# Fitting a nanobody to a Spiroplasma peroxiredoxin

A methionine, greasy and flexible, sits in a loop of the thioredoxin-dependent peroxiredoxin from Spiroplasma, the target of this nanobody design. All the structures and binding effects described here came from computer prediction, and none was measured at the bench.

Target sequence, possibly a single domain: MNWKTKKYMLENSESKMLSELTGQKGLVLFFYPVANADHCAMELKAYEKKAMAINDKGYNVVGVSRDSVPEQEKFAKSCMINFSLISDSDLTLHNEFKVITSTEPAEEDRSTFILDNNLNVLHELRSVDTSSHIDEVIMKL

Starting nanobody: QVQLVESGGALVQPGGSLRLSCAASGFDFKRYNMRWYRQAPGKEREWVAGMWYSSASTSYEDSVKGRFTISRDDARNTVYLQMNSLKPEDTAVYYCNVYAHKFYWGQGTQVTVSS

The predicted pose of the binder on its target:
């Protein structure tokens, strides 16, 4: 299945293609390693604070992790965020965007991708911190 | 087509109460968080209250805590804002909001608090 036409499960149990989640100009797709209340929660909350500004520039925000749909739902509620979270439990997006290292025990790199509305990658930000990279994301929009 | 239609705005005296309603359509209402924003003359639109779709979880901007209550009726696809102990600084256009893969806004309803 092509990753652009595959439907992904969201935290609210909807099933959507990435093209249904883009804004007028594109998509900010950010990967967080694992549902971790401290570090990943900081990142989600930071994106929530900036989501309106990102949307005003024509982009939607979507988070991705391998966590199950119920885990993503609990996470979204605990962080009080409104943007979508994808449950990438089969690792389709993780593998496509090469955010898993294969040289040691598998680890996920905290990465953010800026896509256009045809899902072409415009920018990659790899090995990012939990919150301060978001200003860099906004500058590149 | 996502639509949000606010109603219930009025002119009230300080200390008064109002209940705003937002009728929603065009999306699976029970799966989405609902929010209220407001915009005073000459100011930016600001968040007021939010309510999560699957629980009674709510949150409020500090200046309205204890005075405003957000609620929802999933059977009627409607979100409410009960506003008590209204103050002149609560004067604004109040907007209903949902983020369903992008921000959607209603047209707003005017609340004026004046003696």
């Amino acid at each position: 299945m092509n990753w652009k036409t595959k439907k992904y499960m969201l935290e609210n149990s909807e099933s959507k293609m990435l093209s249904e989640l883009t804004g007028q100009k594109g998509l900010v797709l950010f990967f967080y390693p694992v549902a971790n209340a401290d570090h990943c929660a900081m990142e989600l909350k930071a994106y929530e604070k900036k989501a309106m500004a990102i949307n005003d520039k024509g982009y939607n925000v979507v988070g991705v992790s391998r966590d199950s749909v119920p885990e993503q739902e609990k996470f979204a509620k605990s962080c009080m965020i409104n943007f979508s979270l994808i449950s990438d439990s089969d690792l389709t997006l993780h593998n496509e965007f090469k955010v898993i290292t294969s040289t040691e025990p598998a680890e996920e790199d905290r990465s953010t991708f800026i896509l256009d509305n045809n899902l072409n990658v415009l920018h990659e930000l790899r090995s990012v911190d939990t919150s301060s990279h978001i200003d860099e994301v906004i500058m590149k929009l | 087509q996502v639509q949000l239609v606010e109603s219930g705005g009025a002119l009230v005296q300080p200390g008064g109460s109002l209940r705003l309603s937002c009728a929603a359509s065009g999306f699976d209402f029970k799966r989405y968080n609902m929010r209220w924003y407001r915009q005073a003359p000459g100011k930016e639109r600001e968040w007021v209250a939010g309510m999560w779709y699957s629980s009674a979880s709510t949150s409020y901007e500090d200046s309205v805590k204890g005075r405003f209550t957000i609620s929802r009726d999933d059977a009627r696809n409607t979100v409410y804002l009960q506003m008590n102990s209204l103050k002149p600084e609560d004067t604004a256009v109040y907007y209903c909001n949902v983020y369903a893969h992008k921000f959607y806004w209603g047209q707003g309803t005017q609340v004026t608090v004046s003696s």

Residues are numbered sequentially along each chain, without an antibody numbering scheme. Each mutant was built on, and compared with, the best design so far, called the template. The first template had no reliable predicted binding position.

## R31K+Y32F+F103P

R31K+Y32F+F103P was expected to be a weaker binder than the starting nanobody. It removed a hydroxyl from CDR1, exchanged one positive side chain for another and put a rigid proline in CDR3. Neither design docked convincingly, so no contact could explain the difference.

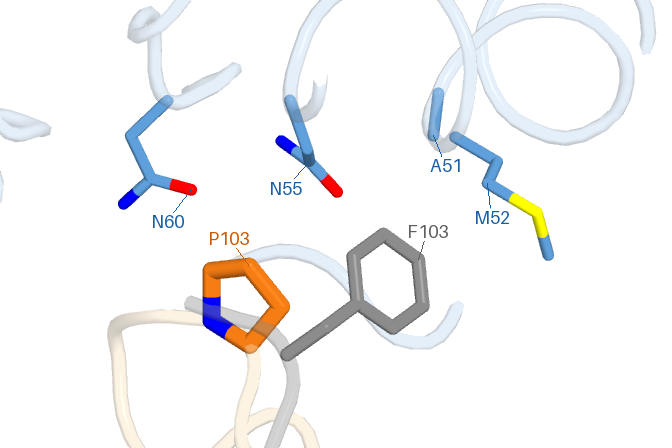
F103P near target Ala51, Met52, Asn55 and Asn60, with the old side chain in gray, the new one in orange and target residues in blue. Throughout, dashed lines are the polar contacts of just the one model drawn; the text counts only contacts that most of the models share.

## Y32W+Y53P+F103Y

The prediction for Y32W+Y53P+F103Y was a weaker binder. The nanobody gained larger rings in CDR1 and CDR3 and traded one in CDR2 for proline, but its placement remained uncertain.

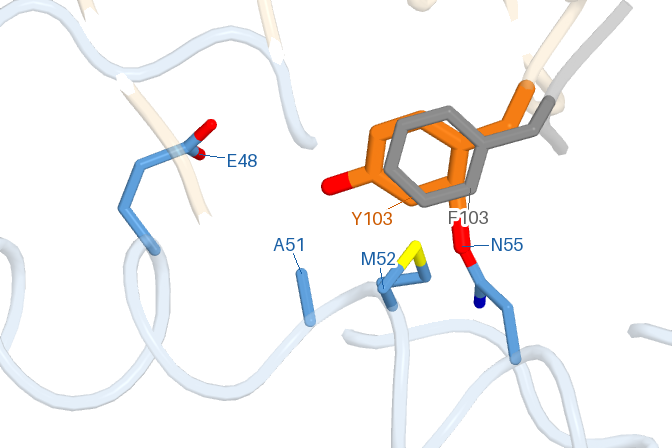
F103Y with target Glu48, Ala51, Met52 and Asn55.

## R35Y

R35Y, in CDR1, was also expected to bind more weakly. Replacing a positive charge with an aromatic ring produced no trustworthy complex to interpret.

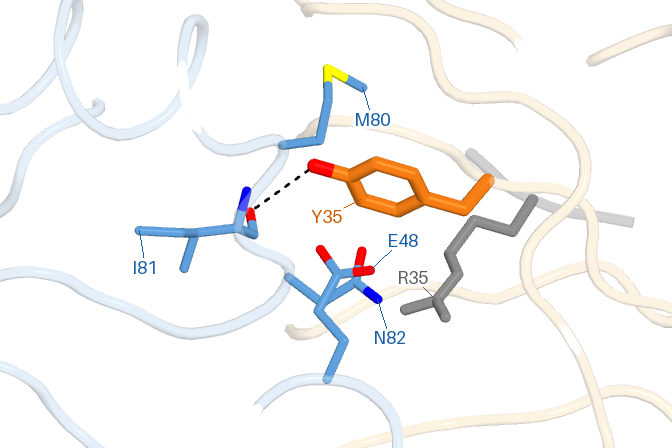
R35Y with target Glu48, Met80, Ile81 and Asn82.

## Y53H

With Y53H, the expectation was a weaker binder. The smaller, more polar ring in CDR2 left the docking unresolved, and the starting sequence remained the template.

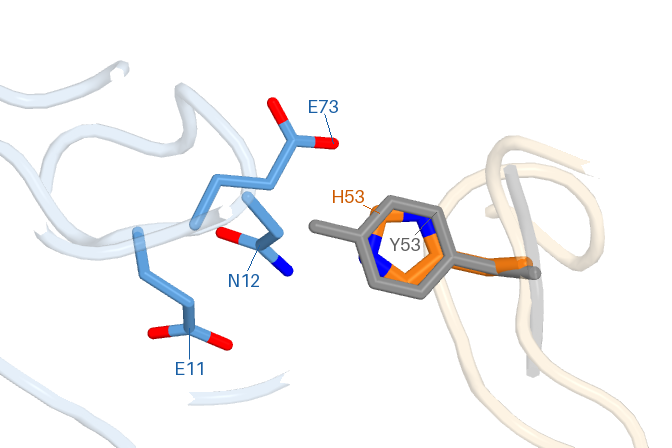
Y53H with target Glu11, Asn12 and Glu73.

## R31K+R35Q+H101F

R31K+R35Q+H101F was expected to be a stronger binder and became the template. A credible interface now appeared. In CDR1, Lys31 lay against target Glu14 and hydrogen-bonded through its backbone to target Asn12, while Gln35 bonded to target Asn82. In CDR3, Phe101 rested on target Leu21 and made a backbone hydrogen bond to target Asn60.

Amides pair readily, and phenylalanine is a more natural neighbor for leucine than histidine is. Either may have helped, but the substitutions came together, so none could take the credit alone.

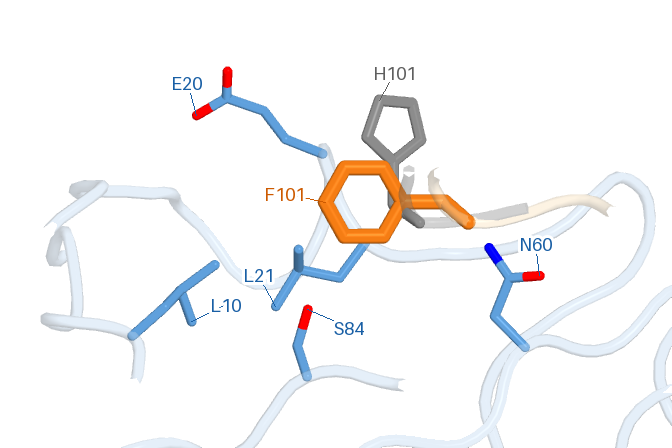
H101F with target Leu10, Glu20, Leu21 and Asn60.

## Y32D+N33T+F103Y

Y32D+N33T+F103Y came out as a much weaker predicted binder, with no dependable docking. In the template, Tyr32 had leaned on and hydrogen-bonded to target Glu14. The nanobody's Asn33 had bonded to target Asn82 and the backbone of target Ile81, and its Phe103 had covered the target's helical Ala51, Met52 and Asn55. Aspartate may have been repelled by the glutamate, and threonine may have been too short to replace the amide.

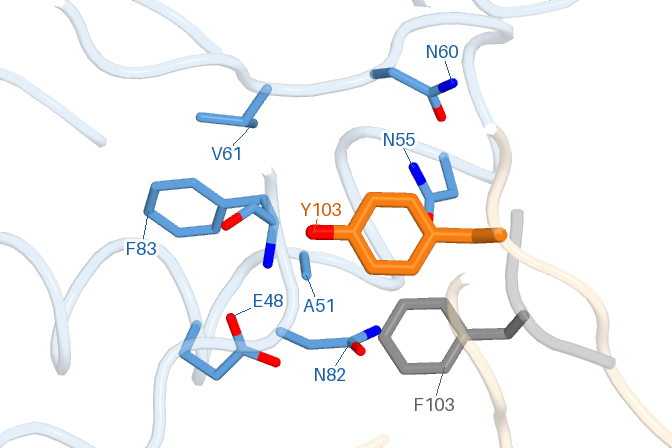
F103Y with target Glu48, Ala51, Asn55 and Asn82.

## G50F+S57L+A100V

A much stronger binder was expected from G50F+S57L+A100V, and all three substitutions were carried forward. In CDR2, Gly50 had made no lasting contact, whereas Phe50 settled against target Met80, the loop methionine. Ser57 had only grazed target Lys77, but Leu57 packed against it. Methionine sits comfortably beside aromatic rings, and lysine has a hydrocarbon stem beneath its charge, so added nonpolar contact plausibly drove the gain.

In CDR3, Val100 had no stable target partner, like the alanine before it. Elsewhere, the nanobody's Phe101 reached target Leu10, while its Tyr53 lost a hydrogen bond to the backbone of target Glu11.

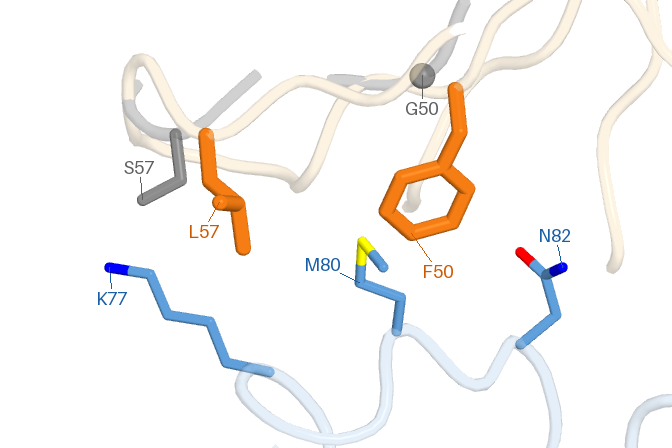
S57L and G50F with target Lys77, Met80 and Asn82.

## L57I

L57I was expected to be a weaker binder and was dropped. Both isomers lay against target Lys77, so the contacts did not explain the loss. Isoleucine branches closer to the backbone and may have fitted less comfortably.

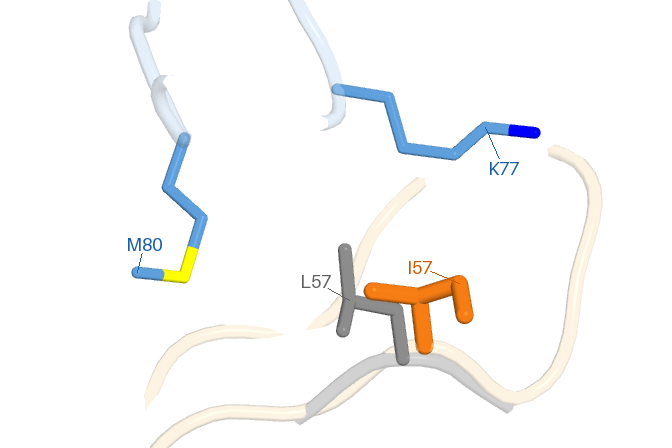
L57I with target Lys77 and Met80.

## S59F+K102L+F103L

For S59F+K102L+F103L, the prediction was a far weaker binder. In CDR2, Phe59 touched target Met80, as serine already had. In CDR3, Leu102 packed against target Leu21 and Asn60, where lysine had merely brushed target Asn55 and Asn60.

The nanobody's Leu103, however, kept only its packing on target Asn55, losing the backbone bond to it and the contacts with target Ala51 and Met52. In CDR1, Lys31 lost its packing and Tyr32 its hydrogen bond with target Glu14, although a same-charge encounter between that glutamate and nanobody Asp28 also disappeared. The losses apparently outweighed the gains.

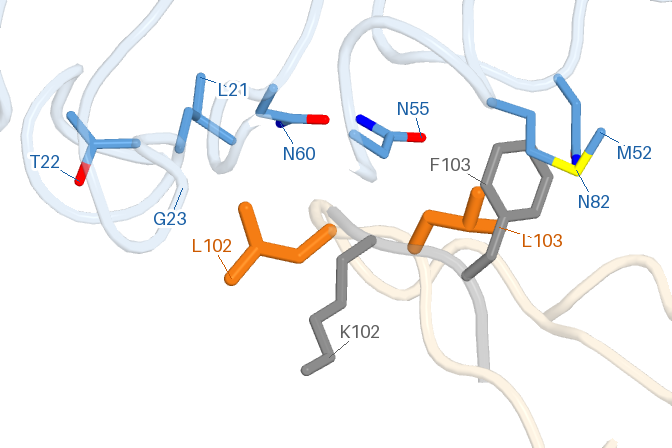
F103L and K102L with target Leu21, Met52, Asn55 and Asn60.

## A56S+K102F

A56S+K102F was expected to make a stronger binder and took over as the template. In CDR2, Ala56 had lacked a consistent partner, but the hydroxyl-bearing Ser56 hydrogen-bonded to target Lys77. In CDR3, Phe102 replaced lysine's glancing contacts by spreading across target Gly23, Asn55, Gly58 and Tyr59. Glycines leave the backbone exposed, which probably suited a flat ring. Either substitution, or both, could have supplied the benefit.

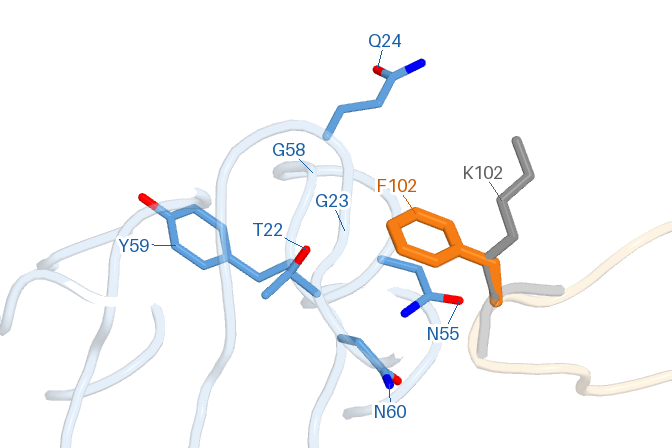
K102F with target Gly23, Asn55, Gly58 and Tyr59.

## S59T+Y99H+F103V

Predicted binding was much weaker for S59T+Y99H+F103V, which could no longer be placed reliably. The template's Ser59 had touched target Met80, and its Tyr99 had hydrogen-bonded to target Asn60 while resting on target Asn82 and Phe83. Shrinking Tyr99 along with its CDR3 neighbor Phe103, which lay on the target helix, probably removed too much supporting surface.

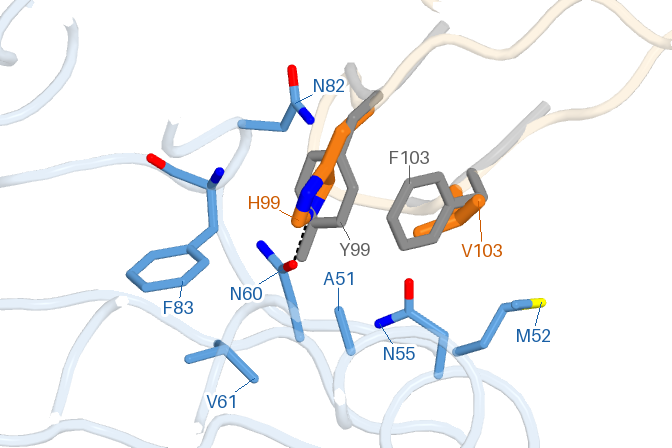
Y99H and F103V with target Ala51, Met52, Asn55, Asn60, Asn82 and Phe83.

## D28L+L57V+F103Y

D28L+L57V+F103Y was expected to be a weaker binder. In CDR1, Leu28 removed the negative charge near target Glu14 but scarcely touched it. Nearby Lys31 stopped packing on that glutamate and gained a bond to the backbone of target Asn12. The nanobody's Tyr103 kept phenylalanine's contacts and added a hydrogen bond to target Glu48.

Its Val57, though, touched only target Lys77, whereas leucine in this template also reached target Met80. Together with L57I, this suggested that early branching suited position 57 poorly, though valine was never tried alone.

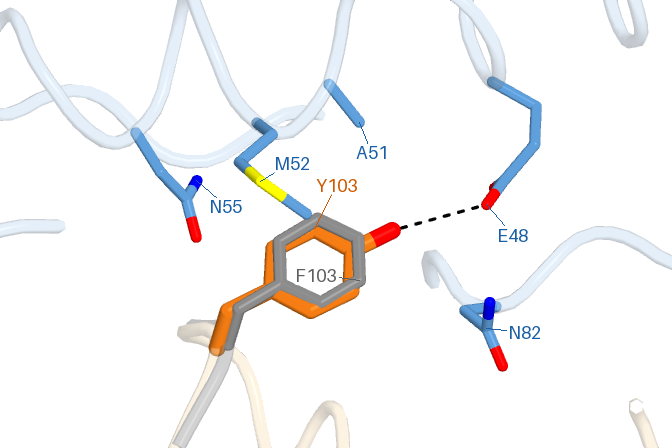
F103Y with target Glu48, Ala51, Met52 and Asn55.

## S54T

The expectation for S54T was a stronger binder, and it became the template. In CDR2, Ser54 had skimmed target Lys77, yet Thr54 had no persistent contact. Instead, neighboring Trp52 gained packing and a hydrogen bond with target Glu73. The nanobody's Lys31 also gained a bond to the backbone of target Asn12, while its Phe101 lost the one to target Asn60. The extra methyl group may have acted indirectly, by adjusting the loop's shape.

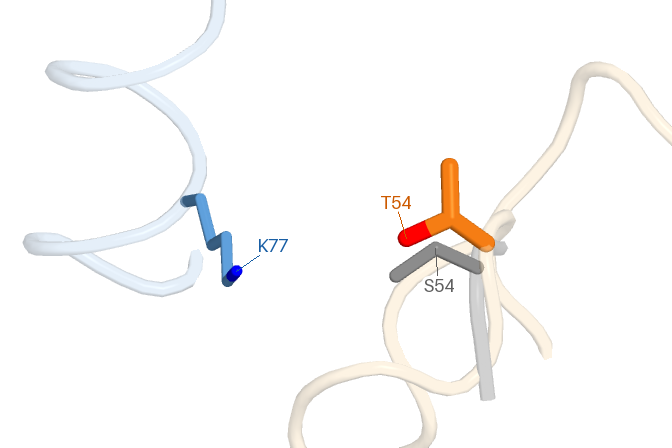
S54T with target Lys77.

## F50I+Y53K+F103Y

F50I+Y53K+F103Y was expected to be a far weaker binder. The nanobody's Ile50 still met target Met80. Its Tyr53 had rested on target Asn12 and Glu73, but Lys53 made only faint contact with the asparagine. Its Lys31 lost its hydrogen bonds to that same residue, perhaps a sign that this edge had loosened.

In CDR3, Tyr103 bonded to target Glu48 and packed on target Ala51, Asn55 and Asn82, but gave up target Met52 and the backbone bond to Asn55. Gains elsewhere, including nanobody Arg45 against target Met52 and nanobody Trp52 against target Met80, evidently did not compensate.

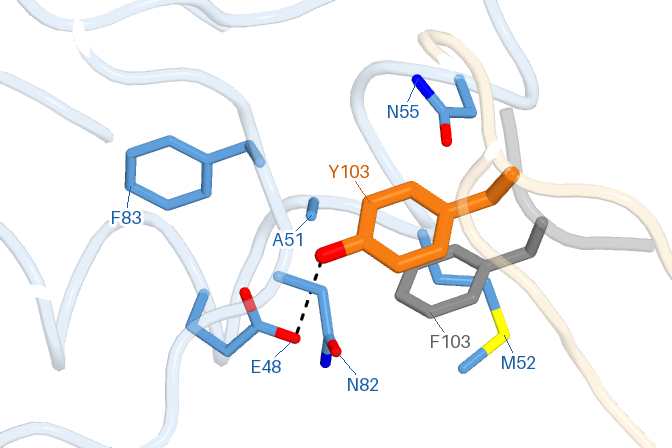
F103Y with target Glu48, Ala51, Met52, Asn55 and Asn82.

## Y53V+F101Q+F102V

A much weaker binder was predicted for Y53V+F101Q+F102V, which had no convincing docked position. The template's Tyr53 had covered target Asn12 and Glu73, its Phe101 target Leu10, Lys16 and Leu21, and its Phe102 the patch around target Gly23 and Tyr59. Valines and a polar glutamine probably could not replace those broad rings.

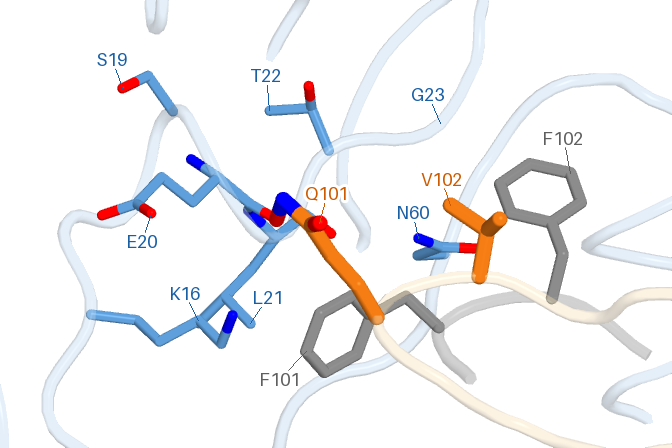
F101Q and F102V with target Lys16, Leu21, Gly23 and Asn60.

## What this target wants from a binder

The best design was the S54T mutant, carrying R31K+R35Q+G50F+S54T+A56S+S57L+A100V+H101F+K102F overall. It had a confidently modelled interface and was expected to be a much stronger binder than the start.

Final sequence: QVQLVESGGALVQPGGSLRLSCAASGFDFKKYNMQWYRQAPGKEREWVAFMWYTSSLTSYEDSVKGRFTISRDDARNTVYLQMNSLKPEDTAVYYCNVYVFFFYWGQGTQVTVSS

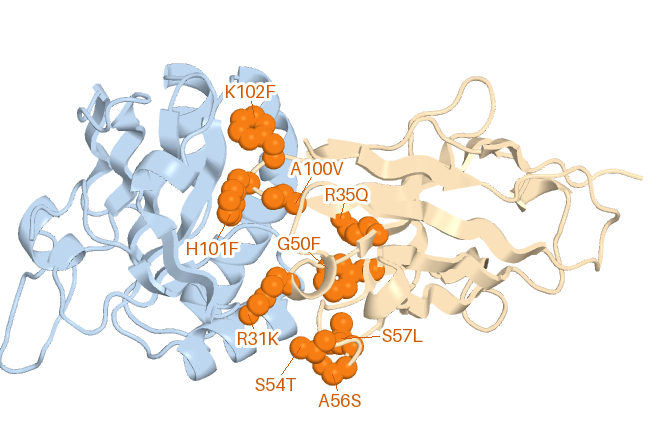
The final complex, with the target in pale blue, the nanobody in pale orange and side chains that differ from the start as orange spheres.

The predictions favored an aromatic CDR3: Tyr99 by target Asn60, Asn82 and Phe83, Phe101 on target Leu10 and Leu21, Phe102 across target Gly23 and Tyr59, and Phe103 on target Ala51 and Met52. In CDR2, they favored Phe50 and Leu57 around target Met80 and Lys77, Ser56 to hydrogen-bond with that lysine, and the rings of Trp52 and Tyr53 by target Glu73, with Thr54 in support. CDR1 supplied hydrogen bonds, from Lys31 to target Asn12, Tyr32 to target Glu14, and Asn33 to target Ile81 and Asn82.

The predictions argued against isoleucine or valine at nanobody position 57, replacing its Tyr53, and shrinking the CDR3 rings. Every mutant with tyrosine at 103 also fell behind, even when it bonded to target Glu48. Much of this evidence came from combined substitutions, so it spoke more firmly for the overall pattern than for any one side chain.